Substitutions in a minibinder against a Bacteroidota lipocalin-like domain-containing protein

Target sequence: MKNLLLALLLLYAVTSCSKEAELDTTPTEFSADQYPQKWQLVSMTGNIANMPAQTGAAMAWQEYYIIKANGTFCKTREHAGITTSASGTYKIDATTDMNYLKLTYENDSDIIGNCIVEPTETLQFQSEITLVLGEWSMCDGPRLEYKRVTYDGKED

Starting binder sequence: SKKLRKKLKKKFKKQLRMLEKFVKEEGVDNFDELIDAIKDLIKSDEKDFKKYMKRTKKVLEELEKKLDPNDPRYEKILFLIKAMLKNLDIVEKQ

Backbone model:
Amino acid sequence: MKNLLLALLLLYAVTSCSKEAELDTTPTEFSADQYPQKWQLVSMTGNIANMPAQTGAAMAWQEYYIIKANGTFCKTREHAGITTSASGTYKIDATTDMNYLKLTYENDSDIIGNCIVEPTETLQFQSEITLVLGEWSMCDGPRLEYKRVTYDGKED
Amino acid sequence: SKKLRKKLKKKFKKQLRMLEKFVKEEGVDNFDELIDAIKDLIKSDEKDFKKYMKRTKKVLEELEKKLDPNDPRYEKILFLIKAMLKNLDIVEKQ
């Protein structure tokens, strides 16, 4: 009875992980007050002229932000097998109609997506789970869409 | 500084391409003076940089005043003009 139960658990765990990964499209409930937050790049528009938005593995690079309770962030980009990170501070700038995530980088970096010489980015919260970098597309960058995803890593 | 001037030129090369694209897409004219000013600033030597920066700033300021901000043909162009002016102000104050 013990050996049969252990065999079933091992088989169930392997099958469940594979099936859950393929079929999990259920939205995850997120609190705006929960930290750290991970925002994963999911879509690029305008990176390739006259093409629909690039998603998933078809995107030219992979990227995410980690937003921390202490007022800091880290951006990480994986491009052509090279991983680059940049960090700084953020603030939330709320208006009547919209909330903006305003990032200030500690140092200049090639992964900063902006139209100005300052090491800053401005993103717009399109919803509780959607964040958009749109302003970079005004100077020959893509429009980037991020989704909030589960994150259980350490803050660093 | 020399580093900040190089960064400005790199940004202005990208913004020039987008300006030329928007001007063509909207079918508007009277941007040749601005385009030429930006090209000259990008090509300028260290000795001439300040002169071309002042010229480009003046042309940008004149266009920002002249263009109707409620005309949808100019929405993207005015965004670029404002971004360029902000960049020139940042470099000037350094």
């Amino acid at each position: 009875m013990k050996n049969l139960l252990l065999a079933l658990l091992l088989l169930y765990a392997v099958t469940s992980c594979s099936k859950e990964a393929e079929l999990d499209t259920t939205p995850t409930e997120f609190s705006a007050d929960q930290y750290p937050q991970k925002w994963q790049l999911v879509s690029m528009t305008g990176n390739i002229a006259n093409m629909p938005a690039q998603t998933g593995a078809a995107m030219a690079w992979q990227e995410y932000y980690i937003i921390k309770a202490n007022g800091t962030f880290c951006k990480t980009r994986e491009h052509a097998g090279i991983t680059t990170s940049a960090s700084g501070t953020y603030k939330i700038d709320a208006t009547t109609d919209m909330n903006y995530l305003k990032l200030t980088y500690e140092n200049d970096s090639d992964i900063i997506g902006n139209c100005i010489v300052e090491p800053t980015e401005t993103l717009q919260f399109q919803s509780e789970i959607t964040l958009v970098l749109g302003e970079w597309s005004m100077c020959d960058g893509p429009r980037l869409e991020y989704k909030r995803v589960t994150y259980d890593g350490k803050e660093d | 500084s020399k580093k900040l001037r190089k960064k400005l030129k790199k940004k202005f090369k990208k913004q020039l391409r987008m300006l030329e694209k928007f001007v063509k897409e909207e079918g508007v004219d009277n941007f040749d003076e601005l385009i030429d000013a930006i090209k000259d600033l990008i090509k300028s030597d260290e000795k001439d940089f300040k002169k071309y920066m002042k010229r480009t700033k003046k042309v940008l300021e004149e266009l920002e005043k002249k263009l109707d901000p409620n005309d949808p043909r100019y929405e993207k162009i005015l965004f670029l003009i404002k971004a360029m002016l902000k960049n020139l102000d940042i470099v000037e104050k350094q």

All structures here were modeled, so every effect on binding is a prediction rather than a measurement.

The first mutant had glutamine in place of the binder's Phe22 and phenylalanine in place of Lys76, both of which had rested against target Met138. Computed binding went down sharply. Phe76 still reached the methionine, but Gln22 made no lasting contact. Losing an aromatic ring beside that nonpolar side chain may have been the cost.

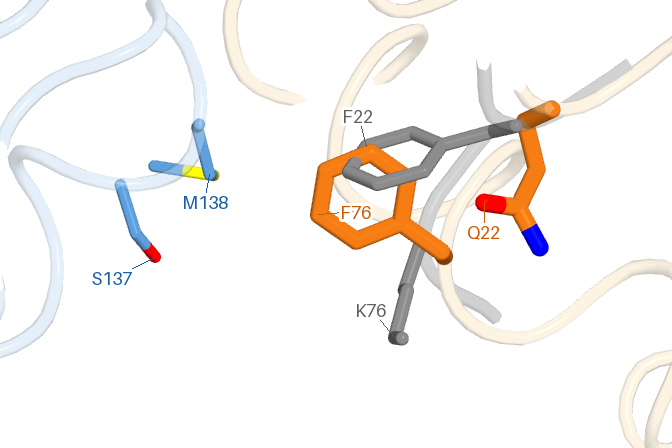
Phe76 and Gln22 near target Ser137 and Met138, with old side chains gray, new ones orange and target residues blue. Here and below, any dashes link polar atoms that lie close in one sampled model; the description keeps to bonds found in a majority of the models.

Next came threonine in place of Lys11 and leucine in place of Met18. The lysine had hydrogen-bonded to target Asn114 and touched Cys115 and Ile116, while the methionine lay against target Met138, Cys139 and Asp140. Computed binding went far down. Leu18 kept those neighbors, whereas Thr11 touched only Cys115, probably being too short to reach Asn114.

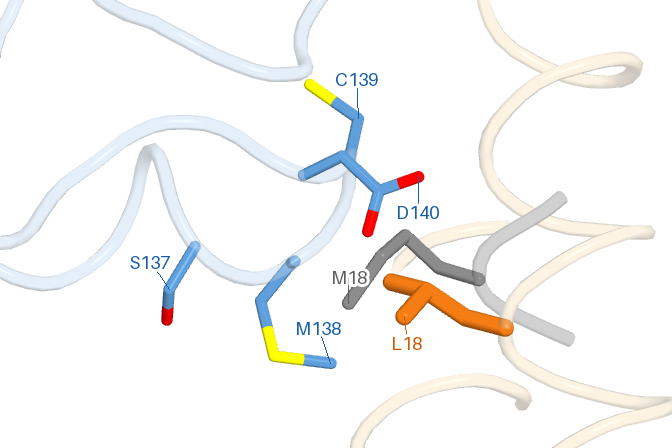
Leucine in place of Met18, with target Ser137 through Asp140.

Glutamate in place of Leu8, which had leaned on target Val117, was paired with arginine in place of Lys11, the partner of target Asn114. Computed binding went down steeply, and no reliable bound arrangement emerged. A charge beside the nonpolar valine was a plausible liability, though arginine may have contributed.

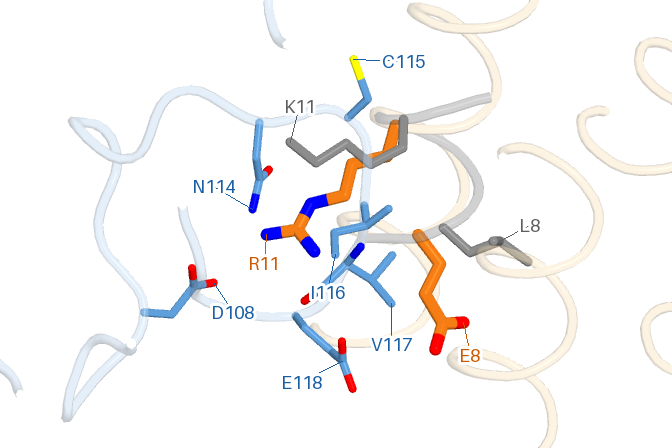
Arg11 and Glu8 overlaid on the parent's pose, with target Asp108 and Asn114 through Glu118.

Another mutant carried lysine in place of both Arg17 and Asn87. The arginine had formed a salt bridge with target Asp140, and the asparagine had touched target Ile116 and hydrogen-bonded to the backbone of Cys115 and Val117. Computed binding went down heavily, leaving the binder's position uncertain. An amide can both donate and accept hydrogen bonds, a pairing that lysine presumably could not reproduce.

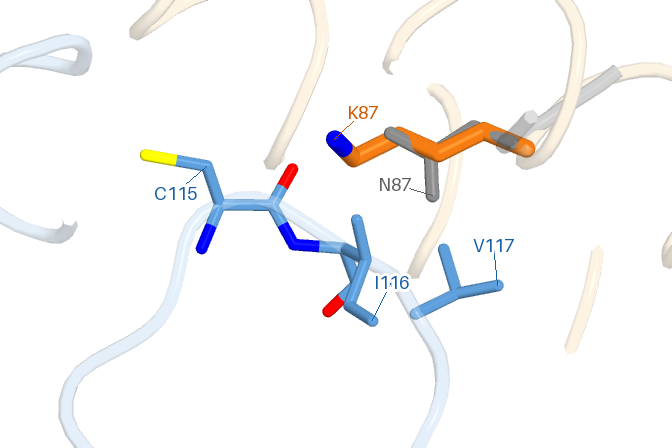
Lysine in place of Asn87, overlaid on the parent's pose beside target Cys115, Ile116 and Val117.

Histidine in place of Lys76, a neighbor of target Met138, came with leucine in place of Ala83, which had no regular contact. Computed binding went up, and this mutant became the parent sequence. His76, Leu83 and the unchanged Leu80 all met Met138. The larger side chain at 83 may have filled a gap, although the two substitutions were not separated.

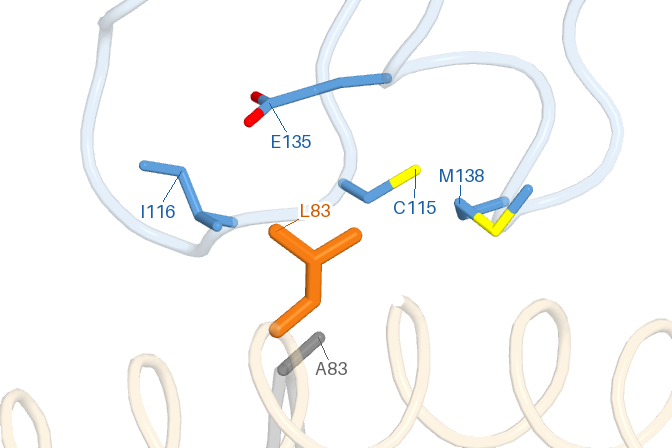
Leucine in place of Ala83, with target Cys115, Ile116, Glu135 and Met138.

The new parent sequence received histidine in place of Lys14 and arginine in place of Leu80, which had touched target Cys139 and Met138, respectively. Computed binding went down markedly. His14 hydrogen-bonded to target Asp140 and Arg80 formed a salt bridge with it, but the binder's Arg17 lost its own bridge and Met18 left Met138. The new polar contacts apparently displaced more useful ones.

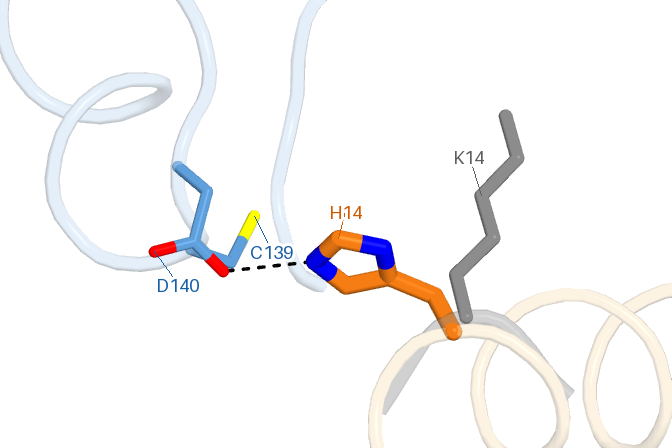
His14 near target Cys139 and Asp140, with the parent overlaid on the mutant's pose.

Lysine in place of Arg17, the partner of target Asp140, was then combined with asparagine in place of Met18, which had covered target Met138 through Asp140. Computed binding went down. Lys17 kept the charge but not the salt bridge. Asn18 hydrogen-bonded to the backbone of Cys139, while the binder's Phe22 lost Met138. That bond seemingly could not repay the lost bridge and packing.

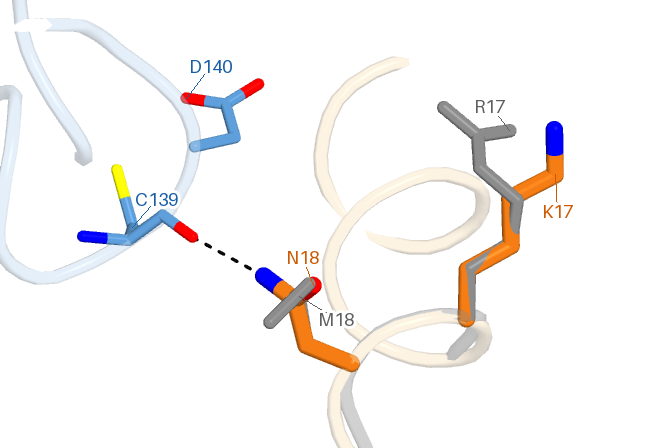
Asn18 and Lys17 near target Cys139 and Asp140, with the parent overlaid on the mutant's pose.

The following mutant had valine in place of Leu83, beside target Met138, and aspartate in place of Asn87, which had bonded to the target backbone. Computed binding went a long way down, with no dependable placement. Aspartate resembles asparagine in shape but cannot donate a side-chain hydrogen bond, which may have broken the pairing. Valine also offers less reach and suits helices less well.

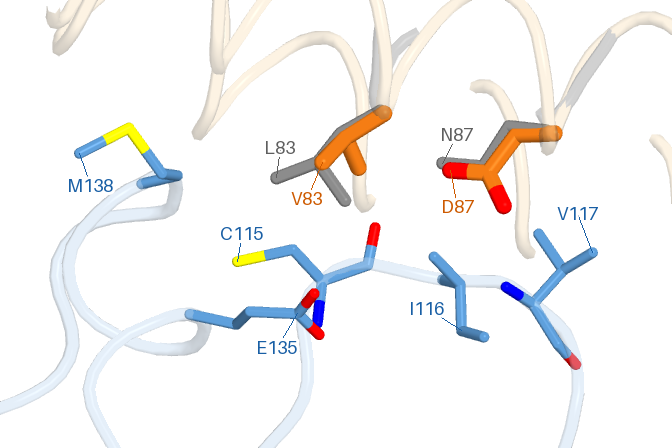
Asp87 and Val83 overlaid on the parent's pose, with target Cys115 through Val117, Glu135 and Met138.

Methionine in place of Leu8 and leucine in place of Lys86 altered residues lying against target Val117 and Ile116, respectively. Computed binding went down substantially. Met8 kept its contact, but Leu86 only grazed Ile116. Farther off, the binder's Met18, Phe22 and Leu80 all left target Met138, while Lys21 gained a salt bridge to Asp140. The binder may have shifted, for reasons the contacts did not reveal.

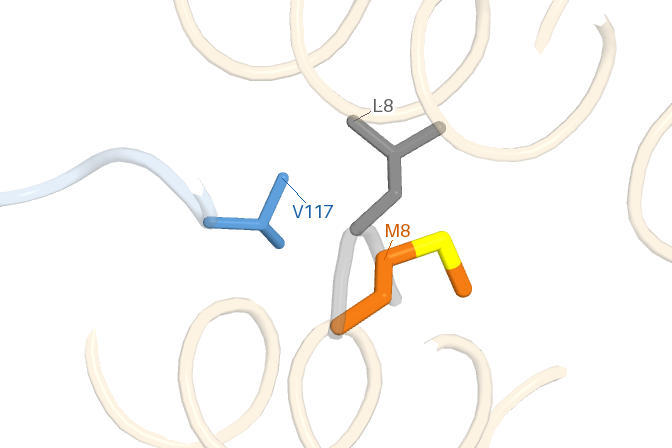
Methionine in place of Leu8, with target Val117.

Methionine in place of Lys11 and leucine in place of Asn87 changed the residues that had hydrogen-bonded to target Asn114 and to the backbone of Cys115 and Val117. Computed binding went down sharply, and the model could not settle on a complex. Neither replacement can donate a side-chain hydrogen bond, so the target loop probably lost partners that nonpolar bulk could not replace.

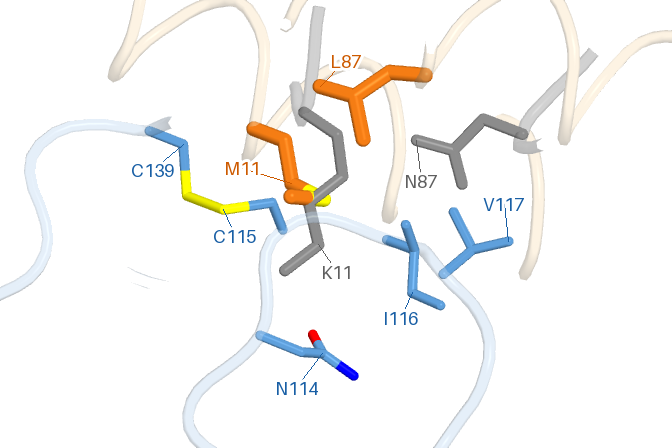
Met11 and Leu87, with target Asn114 through Val117 and Cys139.

Alanine in place of Gln15, which had touched target Cys139, accompanied tyrosine in place of Phe22, next to target Met138. Computed binding stayed about level, and the parent sequence was kept. Ala15 only brushed Cys139, while Tyr22 held on to Met138. This suggested that the glutamine was dispensable and that either ring could serve at 22.

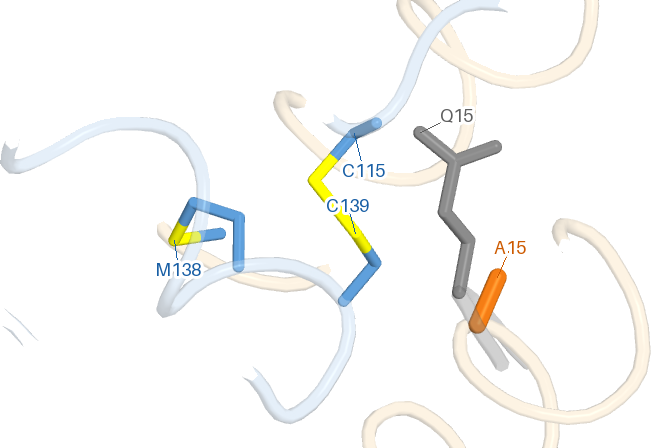
Alanine in place of Gln15, with target Cys115, Met138 and Cys139.

Alanine in place of Gln15 appeared again, now with glycine in place of Lys14. Both old residues had touched target Cys139. Computed binding went up, making this the parent sequence. The small replacements hardly touched the target, but the binder's Arg17 added packing against Asp140, Met18 reached target Asn47, and Leu83 switched from Met138 to Cys115. Removing bulk may have let the helix settle closer. The previous mutant hinted that glycine mattered more, though it was never tested alone.

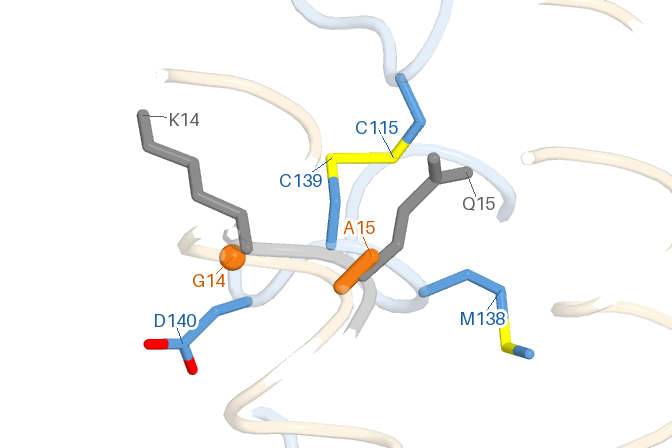
Gly14 and Ala15, with target Cys115 and Met138 through Asp140.

The next substitutions were arginine in place of Met18, which had spanned target Asn47 and Met138 through Asp140, and tyrosine in place of Ile90, which had covered target Ile116 through Glu118. Computed binding went down. Arg18 retained only Met138, Tyr90 lost Ile116, and the binder's Phe22 and Lys86 lost their contacts too. The bulkier replacements probably fitted these surfaces less closely.

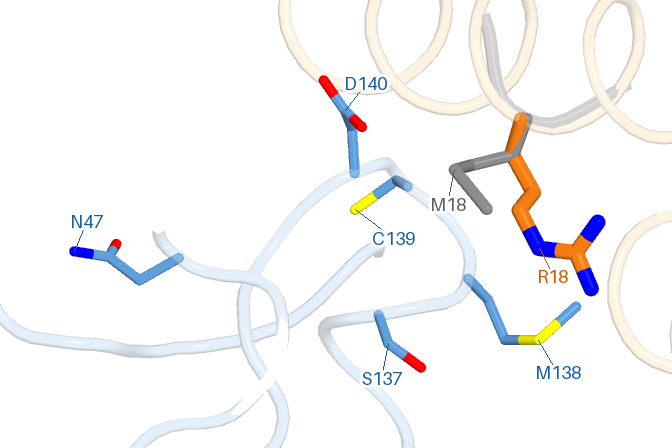
Arginine in place of Met18, with target Asn47 and Ser137 through Asp140.

Glycine in place of Asn30, a binder loop residue with no lasting target contact, was paired with alanine in place of Leu83, which had touched target Cys115. Computed binding went down. Ala83 made no stable contact, and the binder's Leu8 lost target Val117, although Lys86 gained a salt bridge to Glu118. This supported a role for a larger residue at 83, without excluding an effect of the loop glycine.

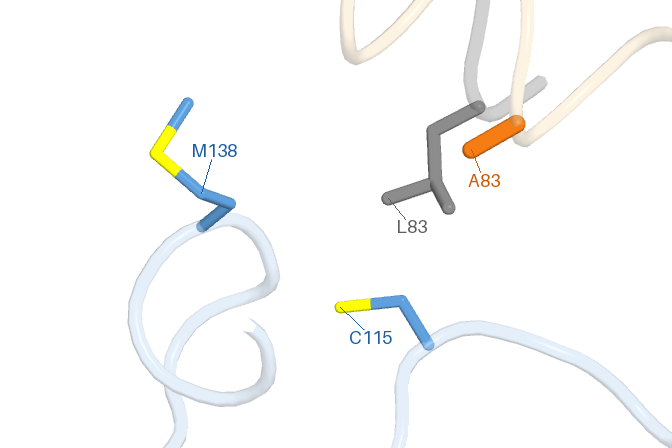
Alanine in place of Leu83, with target Cys115 and Met138.

Serine in place of Lys3, which had only skimmed target Asp108, came with arginine in place of Lys11, still bonded to target Asn114. Here computed binding went down. Ser3 lay clear of the target. Arg11 kept the Asn114 bonds and added one to the backbone of Ile116, but the binder's Lys7 lost its backbone bond to Val117. The larger charged group may have disturbed that neighbor.

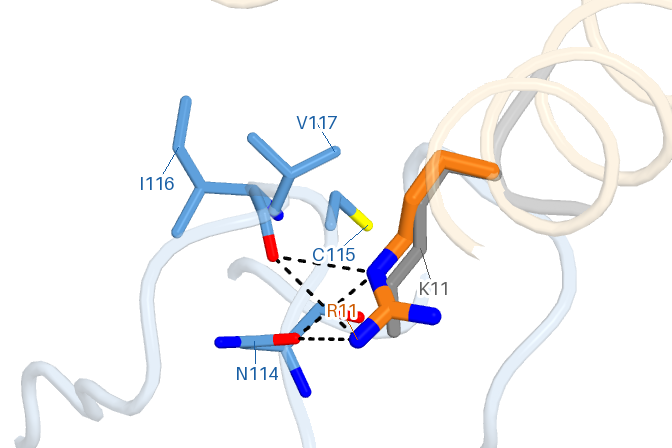
Arginine in place of Lys11, with target Asn114 through Val117.

Valine in place of Lys11 and tyrosine in place of Leu83 changed two residues touching target Cys115. The mutant's computed binding went down. Val11 kept that contact but lacked the bonds to target Asn114. Tyr83 hydrogen-bonded to target Glu135 and met Met138, while the binder's Phe79 lost both, suggesting that the rings competed for space.

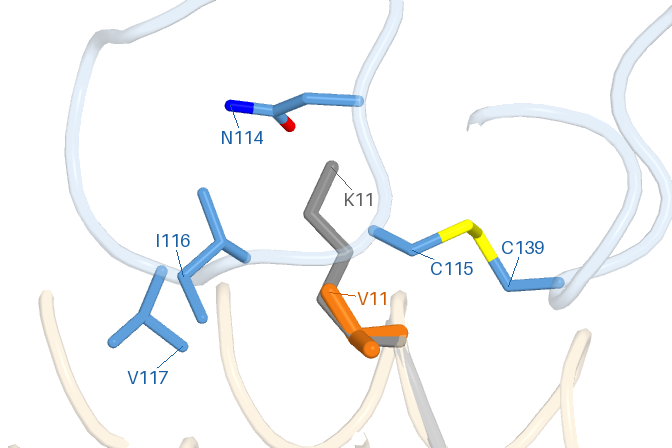
Valine in place of Lys11, with target Asn114 through Val117 and Cys139.

Tryptophan in place of Phe79, which had lain against target Glu135 and Met138, was combined with asparagine in place of Leu83, beside target Cys115. Computed binding was essentially unchanged, so the parent sequence stayed. Trp79 extended to Cys115, Asn83 bonded to its backbone, and His76 bonded to the backbone of Met138. The binder's Met18 and Phe22 both lost Met138, however, so gains and losses may have canceled.

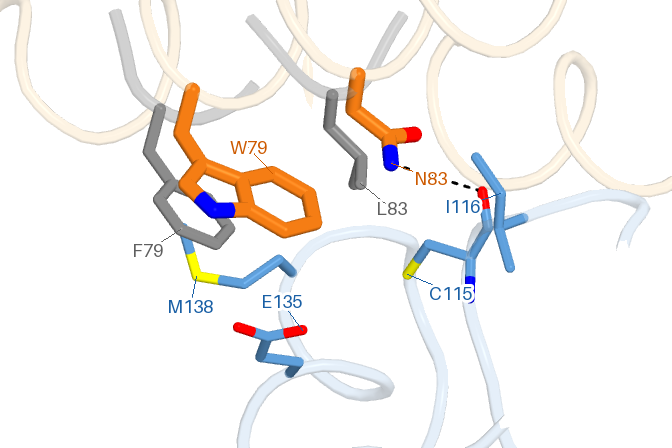
Trp79 and Asn83, with target Cys115, Ile116, Glu135 and Met138.

The best design overall carried glycine in place of Lys14, alanine in place of Gln15, histidine in place of Lys76 and leucine in place of Ala83. Its computed binding was far above the starting binder's, with a confidently modeled interface.

Final binder sequence: SKKLRKKLKKKFKGALRMLEKFVKEEGVDNFDELIDAIKDLIKSDEKDFKKYMKRTKKVLEELEKKLDPNDPRYEHILFLIKLMLKNLDIVEKQ

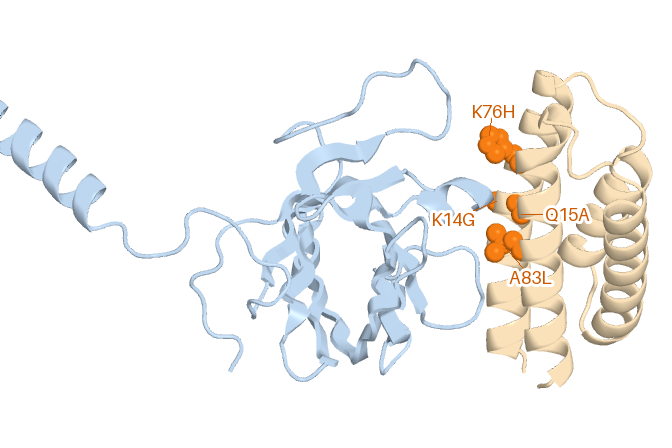
The final complex, with the target pale blue, the binder pale orange and side chains that differ from the start as orange spheres.

The predictions favor a binder whose first and fourth helices grip two target stretches, though paired substitutions leave each position's share uncertain. Along target Asn114 through Glu118, they favor the binder's Lys11 and Asn87 for hydrogen bonding, with Leu4, Leu8, Lys86 and Ile90 supplying packing. Binder Lys7 adds a backbone bond and a salt bridge to target Asp108. Every mutant that replaced Lys11 or Asn87 lowered computed binding.

Around target Met138 through Asp140, the predictions favor the binder's Arg17 for the salt bridge, Met18 and Leu80 for nonpolar contact, and aromatic rings at 22 and 79. Binder positions 14 and 15 appear best kept small, and 83 medium-sized, with leucine favored and asparagine tolerated alongside Trp79. They argue against charges at 8, 18, 80 or 87, and against new polar contacts that come at the expense of packing on target Met138.